# Designing a helical minibinder against an Oscillospiraceae lipoprotein

The site on this Oscillospiraceae lipoprotein posed a problem of mixed chemistry. Acidic side chains lay among aliphatic and aromatic ones, spread over helix, strand and loops. A binder had to cover the nonpolar surfaces without leaving charged or hydrogen-bonding groups buried and unpaired.

Target sequence: MKKILAAVCCAALLTACAPKAEESEVVTEESLTLGSSSIETTAETTVTTTETTTVTTTVTETETTTEFTKREIPFEDTAQNAYEQLLASFETEHGVVYPETYGGVYSYGGTLFVNITENNPSEIYTDVLGNHTCVRYKTVKHSIDRLTEICLEATELLDAEFGVAEYYIDIPANTAAVTITKGDPKKAQNFLKTVEDKSFTLDELSINMAETEN

Starting binder, 70 residues: SEKEASIKLKLSRLKALYNVAHGKIVRHYSRLYDESKSPEEKERIKEEMERELQENREEYIEAVKEVLAQ

Folding the sequences together gives this model.
């Protein structure tokens, strides 16, 4: 029971579904935090993960949030503004929390496509985006949270035999995706067919080969 | 290095696990809170939510420590 809540997934980093963001430049924030450096068993995870772009793939919870007020973003009738408005609408005093129906977003041709698991958008979406003319809703089968769960389960099942290099969500396709380094995708699919207790079906997952680089 | 890449992948997986569980906890208890009709029940729901959020956070921190210690 709790296990299901804990056993989830990866790259729900959302908009991250974007490209290969792995090479994010490391920003050394050396400022004057010196001072009290007696003995600090500090978390070495410096907040250098707060990177550049607005579309931060990672929703980082800041542990010291005491008083919550959502960001106020001036209206513009553009896909970028619509996206920023939507993300801000998901902010809570406990961090960013996606609606259960949220399937991610992608943009194309100045249009923001909002994937939802309902046939029609609820007030959660229309109250935020009702004034934008550049938004289209697309009914999909799976939420970002569910696709993330599939990514993590598939990675766990495949890594030992096929060497998982990465996983991500293909937002336009509404599928989980795993990249393997050994064997081939057909063999990996056949291997998964032998696993009886997996929580997903093979049509919910895409398996790709890592590119050879030298 | 290849070890660094493996660690990064493991940490990314742990963070994804944490984030999804976190969202599920908040959504679940927010729904219960909104449906609750008494101030006493609302307070109890909030306390339960905070406990589960803390447990999720501690489990995540411990898992990260294990990965970094390898």
């Amino acid at each position: 029971m709790k296990k299901i809540l804990a056993a989830v997934c990866c790259a729900a980093l959302l908009t991250a579904c974007a490209p290969k963001a792995e090479e994010s430049e490391v920003v050394t924030e050396e400022s004057l935090t010196l001072g009290s450096s007696s003995i600090e068993t500090t978390a070495e995870t410096t907040v250098t993960t707060t990177e550049t772009t607005t579309v931060t793939t990672t929703v980082t919870e800041t542990e010291t949030t005491t008083e919550f007020t959502k960001r106020e973003i001036p209206f513009e009738d553009t896909a970028q503004n619509a996206y920023e408005q939507l993300l801000a609408s998901f902010e809570t005093e406990h961090g960013v929390v996606y609606p259960e129906t949220y399937g991610g977003v992608y943009s194309y041709g100045g249009t923001l496509f909002v994937n939802i698991t309902e046939n029609n958008p609820s007030e959660i979406y229309t109250d935020v985006l009702g004034n934008h003319t550049c938004v289209r809703y697309k009914t999909v089968k799976h939420s970002i949270d569910r696709l993330t769960e599939i990514c993590l389960e598939a990675t766990e099942l495949l890594d030992a035999e096929f060497g998982v290099a990465e996983y991500y969500i293909d937002i336009p396709a509404n599928t989980a995706a795993v990249t393997i380094t050994k064997g081939d995708p057909k063999k990996a699919q056949n291997f998964l067919k032998t696993v009886e207790d997996k929580s997903f079906t093979l049509d919910e997952l895409s398996i790709n080969m890592a590119e050879t680089e030298n | 290095s290849e070890k660094e890449a493996s660690i990064k992948l493991k940490l990314s997986r742990l963070k994804a696990l944490y984030n999804v569980a976190h969202g599920k906890i908040v959504r679940h208890y927010s729904r219960l809170y909104d449906e609750s009709k008494s101030p006493e029940e609302k307070e109890r729901i909030k306390e339960e939510m905070e406990r589960e959020l803390q447990e999720n956070r501690e489990e995540y921190i411990e898992a990260v420590k294990e990965v970094l210690a390898q």

All structures and binding effects here are model predictions, and experiments might show something different. Each design was made from the current lead, initially the starting binder, and compared with it.

## 1. S12T/A16M/A21Q/R57K

The design carrying S12T/A16M/A21Q/R57K was far inferior by the score. In binder helix 1, Ser12 had hydrogen-bonded to target Tyr167, whereas Thr12 only grazed it. Ala16 had rested on target Leu152, but the longer Met16 lay against Thr148 and Tyr167 in a shifted pose. Binder position 21 stayed marginal, and position 57 stayed out of contact. The lost hydrogen bonds and added bulk were plausible causes, though no edit was isolated.

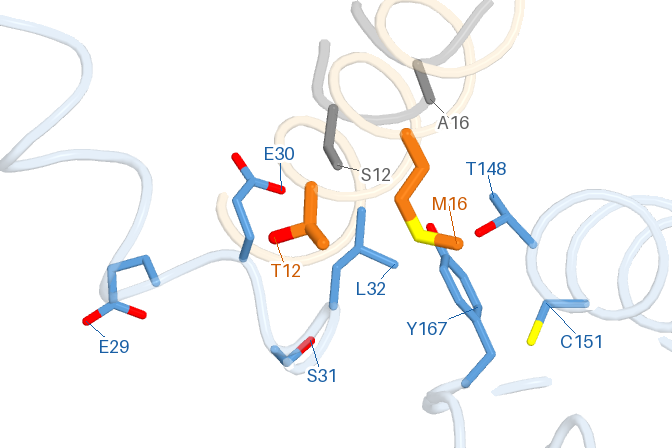
A16M and S12T near target Thr148, Cys151 and Tyr167, with old side chains gray, new ones orange and target residues blue. Only one of the repeated predictions is pictured each time, with dashes for its possible hydrogen bonds; the text counts only contacts that most of the models share.

## 2. K24L

K24L alone left the binder far inferior by the score. Lys24, in helix 1, had formed a salt bridge with target Glu149 and leaned on target Leu5. Leucine found no lasting partner, and the binder shifted. This suggested that a positive charge was valuable opposite this acidic part of the target.

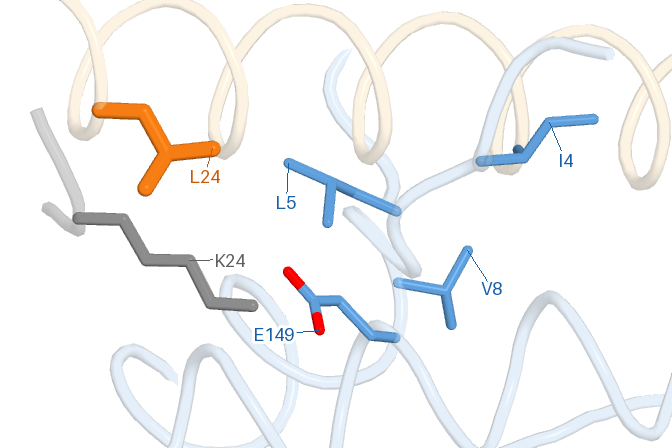
K24L with target Ile4, Leu5, Val8 and Glu149.

## 3. V20F

By the score, V20F was far inferior to the current lead. The binder's Val20 had nestled against target Val8, Cys9 and Thr148. With phenylalanine there, the binder could not be placed reliably, so there were no new contacts to examine. The ring may have been too large for a space that suited a compact branched side chain.

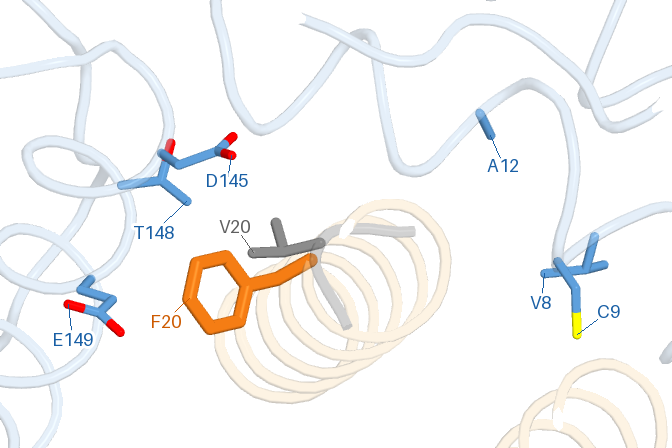
V20F with target Val8, Cys9, Asp145, Thr148 and Glu149.

## 4. V26Y

V26Y proved superior by the score and became the current lead. Val26, in binder helix 1, had touched His94 and Val97 in a target loop. Tyrosine kept both and also reached Thr92, so its broad ring probably covered the loop more fully. As the pose adjusted, binder Glu50 came against target His94 while binder Met49 drew back from it, and binder Lys24 left target Leu5.

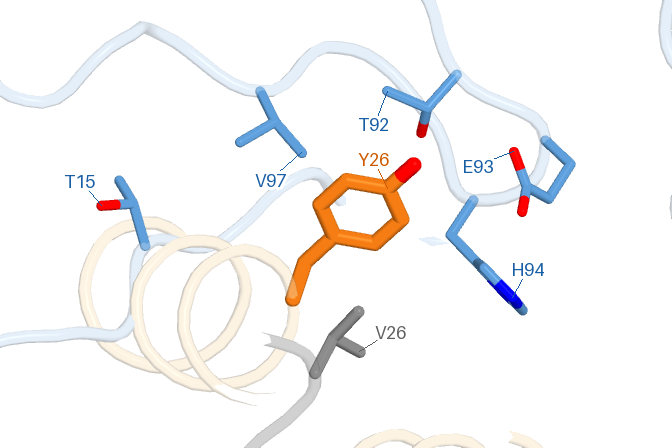
V26Y with target Thr92, Glu93, His94 and Val97.

## 5. K15L

With K15L, the score was about level, and the edit was not kept. Lys15, in binder helix 1, had only brushed target Glu40, and leucine made no persistent contact. Although the binder took up a different pose, the lysine's weak contact seemed to have contributed little.

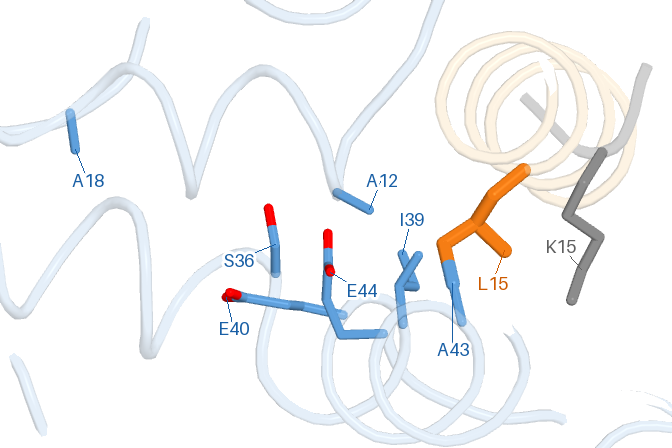
K15L with target Ser36, Ile39, Glu40 and Glu44.

## 6. R57Y

R57Y was neither superior nor inferior by the score, so the current lead stood. The pose moved, but neither arginine nor tyrosine at this helix 2 position engaged the target steadily. An aromatic ring presumably had little to offer without a surface to lie against.

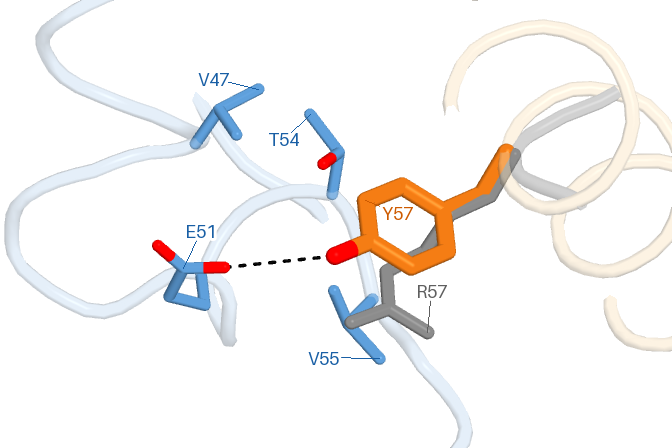
R57Y with target Val47, Glu51, Thr54 and Val55, the old binder overlaid on the new pose.

## 7. N19L/A21N/D34E/M49L

The combination N19L/A21N/D34E/M49L was superior by the score, and all four edits joined V26Y in the current lead. Binder Asn19 had skimmed target Thr15 and Ala16, whereas Leu19 settled against Ile39, pairing two hydrophobic side chains. Binder positions 21 and 34 had no stable contacts before or after, and Leu49, like Met49, only grazed target His94. In the shifted pose, binder Glu50 gained a hydrogen bond to that histidine. Either new interaction could have helped, but no single edit could be credited.

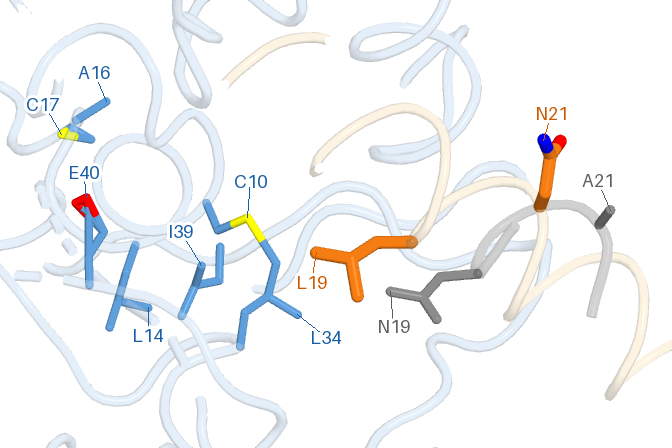
N19L and A21N with target Ala16, Leu34, Ile39 and Glu40.

## 8. R57Y

Made on the new lead, R57Y again left the score essentially unchanged and was dropped. Both side chains remained without a steady target partner despite a shift in pose, supporting the view that binder position 57 lay outside the interface.

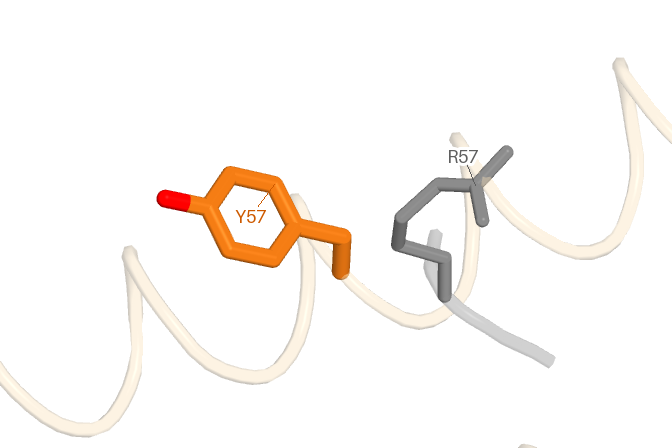
R57Y, with no target residue near enough to be drawn.

## 9. L14A

L14A came out on a par with the current lead by the score and was not carried forward. Neither leucine nor alanine at this helix 1 position held a contact with the target, which probably explained why shortening the side chain mattered so little.

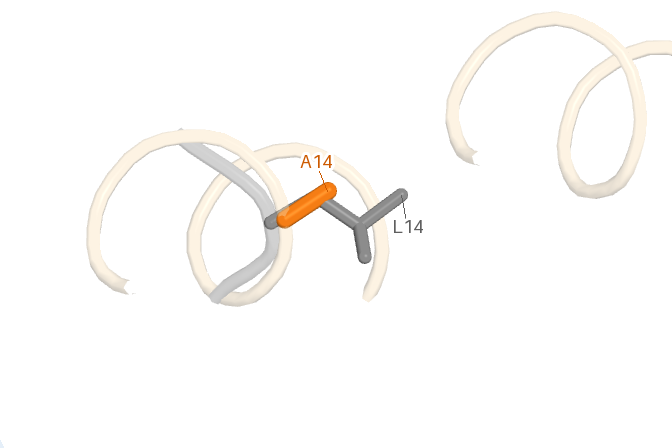
L14A, with the old binder overlaid on the new pose and no target residue close enough to show.

## 10. S12A/V20I/H22N/Y26V

Together, S12A/V20I/H22N/Y26V gave a design that was inferior by the score. Binder Ala12 kept the backbone hydrogen bond with target Tyr167 but lacked serine's additional bond. Ile20 met target Thr148 and Glu149 just as valine had. Asn22 preserved the hydrogen bond to the backbone of target His94 but lost the packing that His22 had provided, and Val26 no longer reached target Thr92.

Elsewhere, binder Glu50 lost its hydrogen bond to target His94, while binder Leu49 moved against that ring and binder Arg27 gained a salt bridge to target Glu100. Thinner coverage of the loop would fit design 4, although the four effects could not be separated.

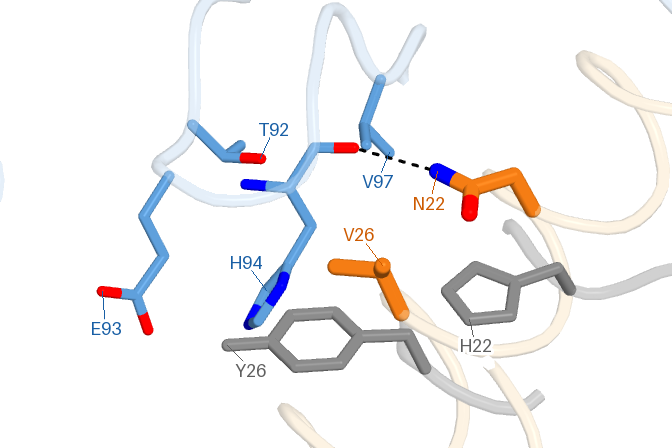
Y26V and H22N with target Thr92, Glu93, His94 and Val97.

## 11. R27H

The score showed no real difference for R27H, and arginine was retained. Arg27, in binder helix 1, had lain along target Val97, Pro99 and Glu100, hydrogen-bonded to the backbone of Tyr98 and formed a salt bridge with Asp145. Histidine kept everything but the salt bridge. Binder Arg13 also lost its packing against target Glu156, and binder Glu50 its hydrogen bond to target His94. A new salt bridge from binder Arg31 to target Glu100 may have compensated, or the preserved loop contacts may have mattered most.

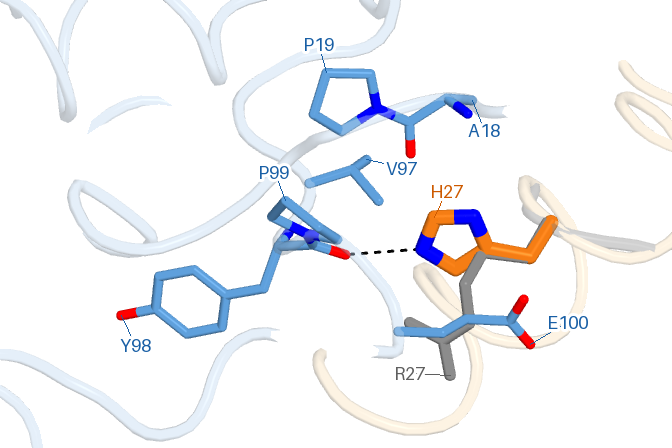
R27H with target Val97, Tyr98, Pro99 and Glu100, the old binder overlaid on the new pose.

## 12. L17V

L17V roughly matched the current lead by the score and was not adopted. Leu17, in binder helix 1, had sat against target Leu152, which the shorter valine scarcely reached. That contact appeared dispensable, perhaps because binder Arg13 and Ala16 also covered the same leucine.

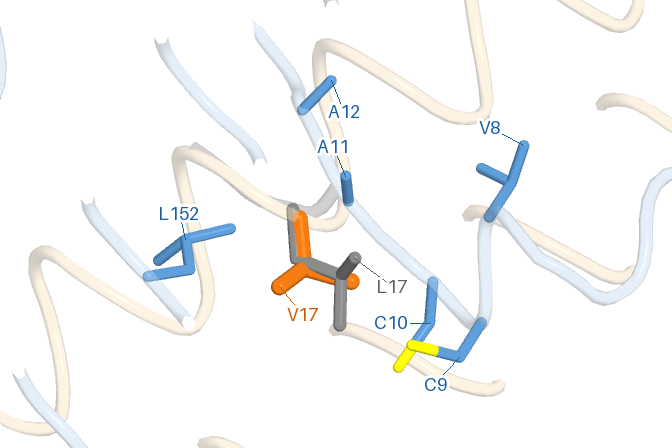
L17V with target Val8, Cys9 and Leu152, the old binder overlaid on the new pose.

## 13. L9Q/V20A/K24M/L53I

The edits L9Q/V20A/K24M/L53I produced a far inferior design by the score. In the current lead, binder Leu9 had covered target Val164 and Tyr167, and binder Val20 had met target Thr148 and Glu149. Binder Lys24 had paired with that glutamate, and Leu53 in helix 2 had rested on target His94. The variant had no dependable pose from which to read contacts. Removing the lysine's charge echoed design 2, but a polar residue at 9, a smaller one at 20 or altered branching at 53 could also have contributed.

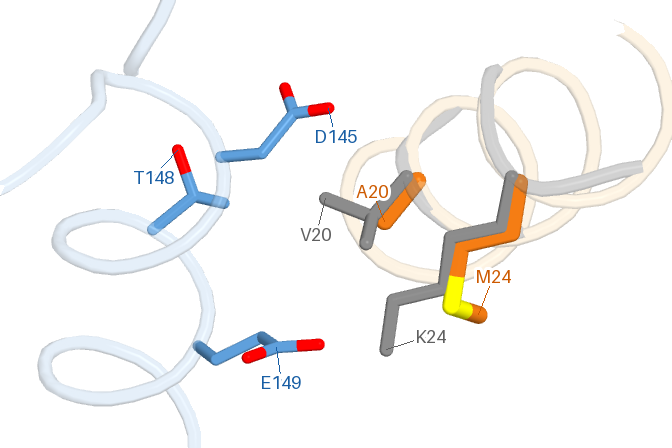
V20A and K24M with target Asp145, Thr148 and Glu149, the variant overlaid on the earlier design's pose.

## 14. Y26L

On its own, Y26L was far inferior by the score. Leucine still touched target His94 and Val97 but missed Thr92, and in the shifted pose binder Arg27 came away from target Val97. Since valine had also trailed tyrosine here, hydrophobicity alone seemed insufficient. The reach and flat shape of tyrosine probably suited this loop better.

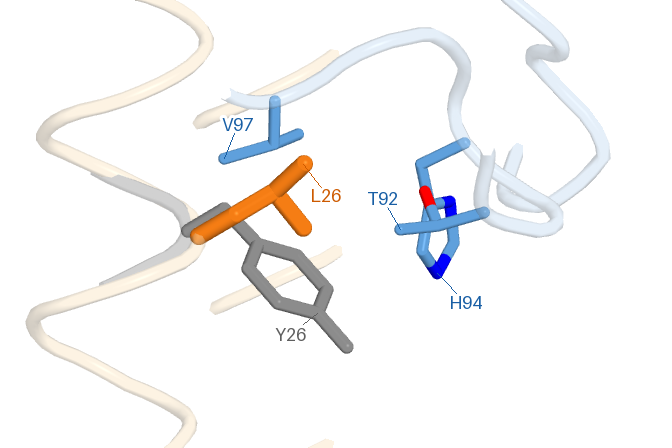
Y26L with target Thr92, His94 and Val97, the old binder overlaid on the new pose.

## 15. L9M/R13M/L17H/L53Y

Judged by the score, L9M/R13M/L17H/L53Y was inferior to the current lead. Binder Met9 kept leucine's contacts with target Val164 and Tyr167 and added Ala165 and Glu166. Met13 preserved arginine's packing against target Leu152, Thr155, Glu156 and Tyr167, but exchanged the Glu156 salt bridge for a backbone hydrogen bond with Tyr167. Binder His17 largely lost touch with target Leu152, while binder Tyr53 stayed on target His94. The missing charge pair or the more polar residue at 17 may have outweighed the wider packing, but neither was tested alone.

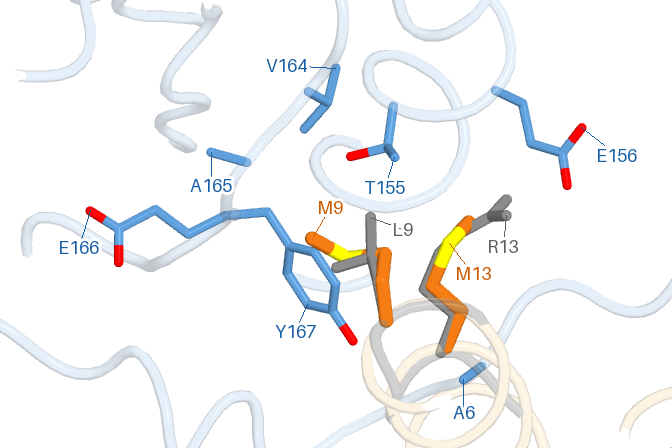
R13M and L9M with target Thr155, Glu156, Val164 and Tyr167, the old binder overlaid on the new pose.

## What the predictions favored

The best overall was design 7, which carried N19L/A21N/V26Y/D34E/M49L. It was superior to the starting binder by the score, and its interface was predicted with confidence.

Final sequence: SEKEASIKLKLSRLKALYLVNHGKIYRHYSRLYEESKSPEEKERIKEELERELQENREEYIEAVKEVLAQ

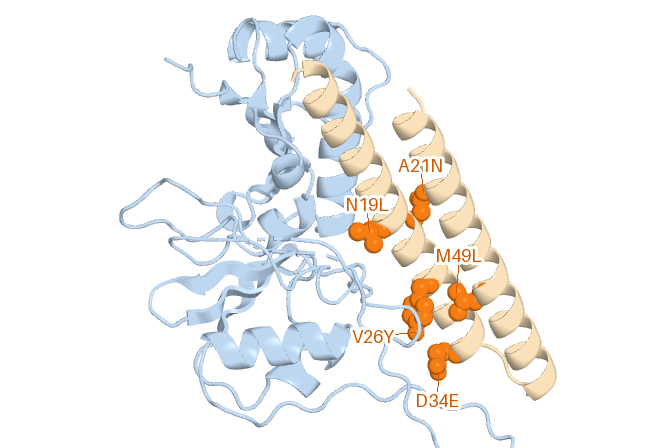
The whole final complex, with the target pale blue, the binder pale orange and side chains that differ from the start as orange spheres.

The predictions favored a binder whose first helix combined close packing with positive charges facing the target's acids. Single edits gave the clearest evidence: tyrosine at 26 to span target Thr92, His94 and Val97, lysine at 24 to pair with target Glu149, and compact valine at 20 against target Thr148. At position 27, either arginine or histidine could lie along the target loop and hydrogen-bond to its backbone.

Other preferences rested on grouped edits and were less certain. Binder Leu9, Ser12, Arg13 and a small Ala16 supplied packing and polar partners around target Tyr167, Glu156 and Leu152. Binder Leu19, alongside Lys15, covered target Ile39, while binder His22, Glu50 and Leu53 surrounded target His94.

The changes to avoid, for predicted binding, were a bulky ring at 20, a nonpolar replacement for Lys24 and a smaller aliphatic residue in place of Tyr26. The single edits tried at binder positions 14, 15, 17 and 57 made little difference.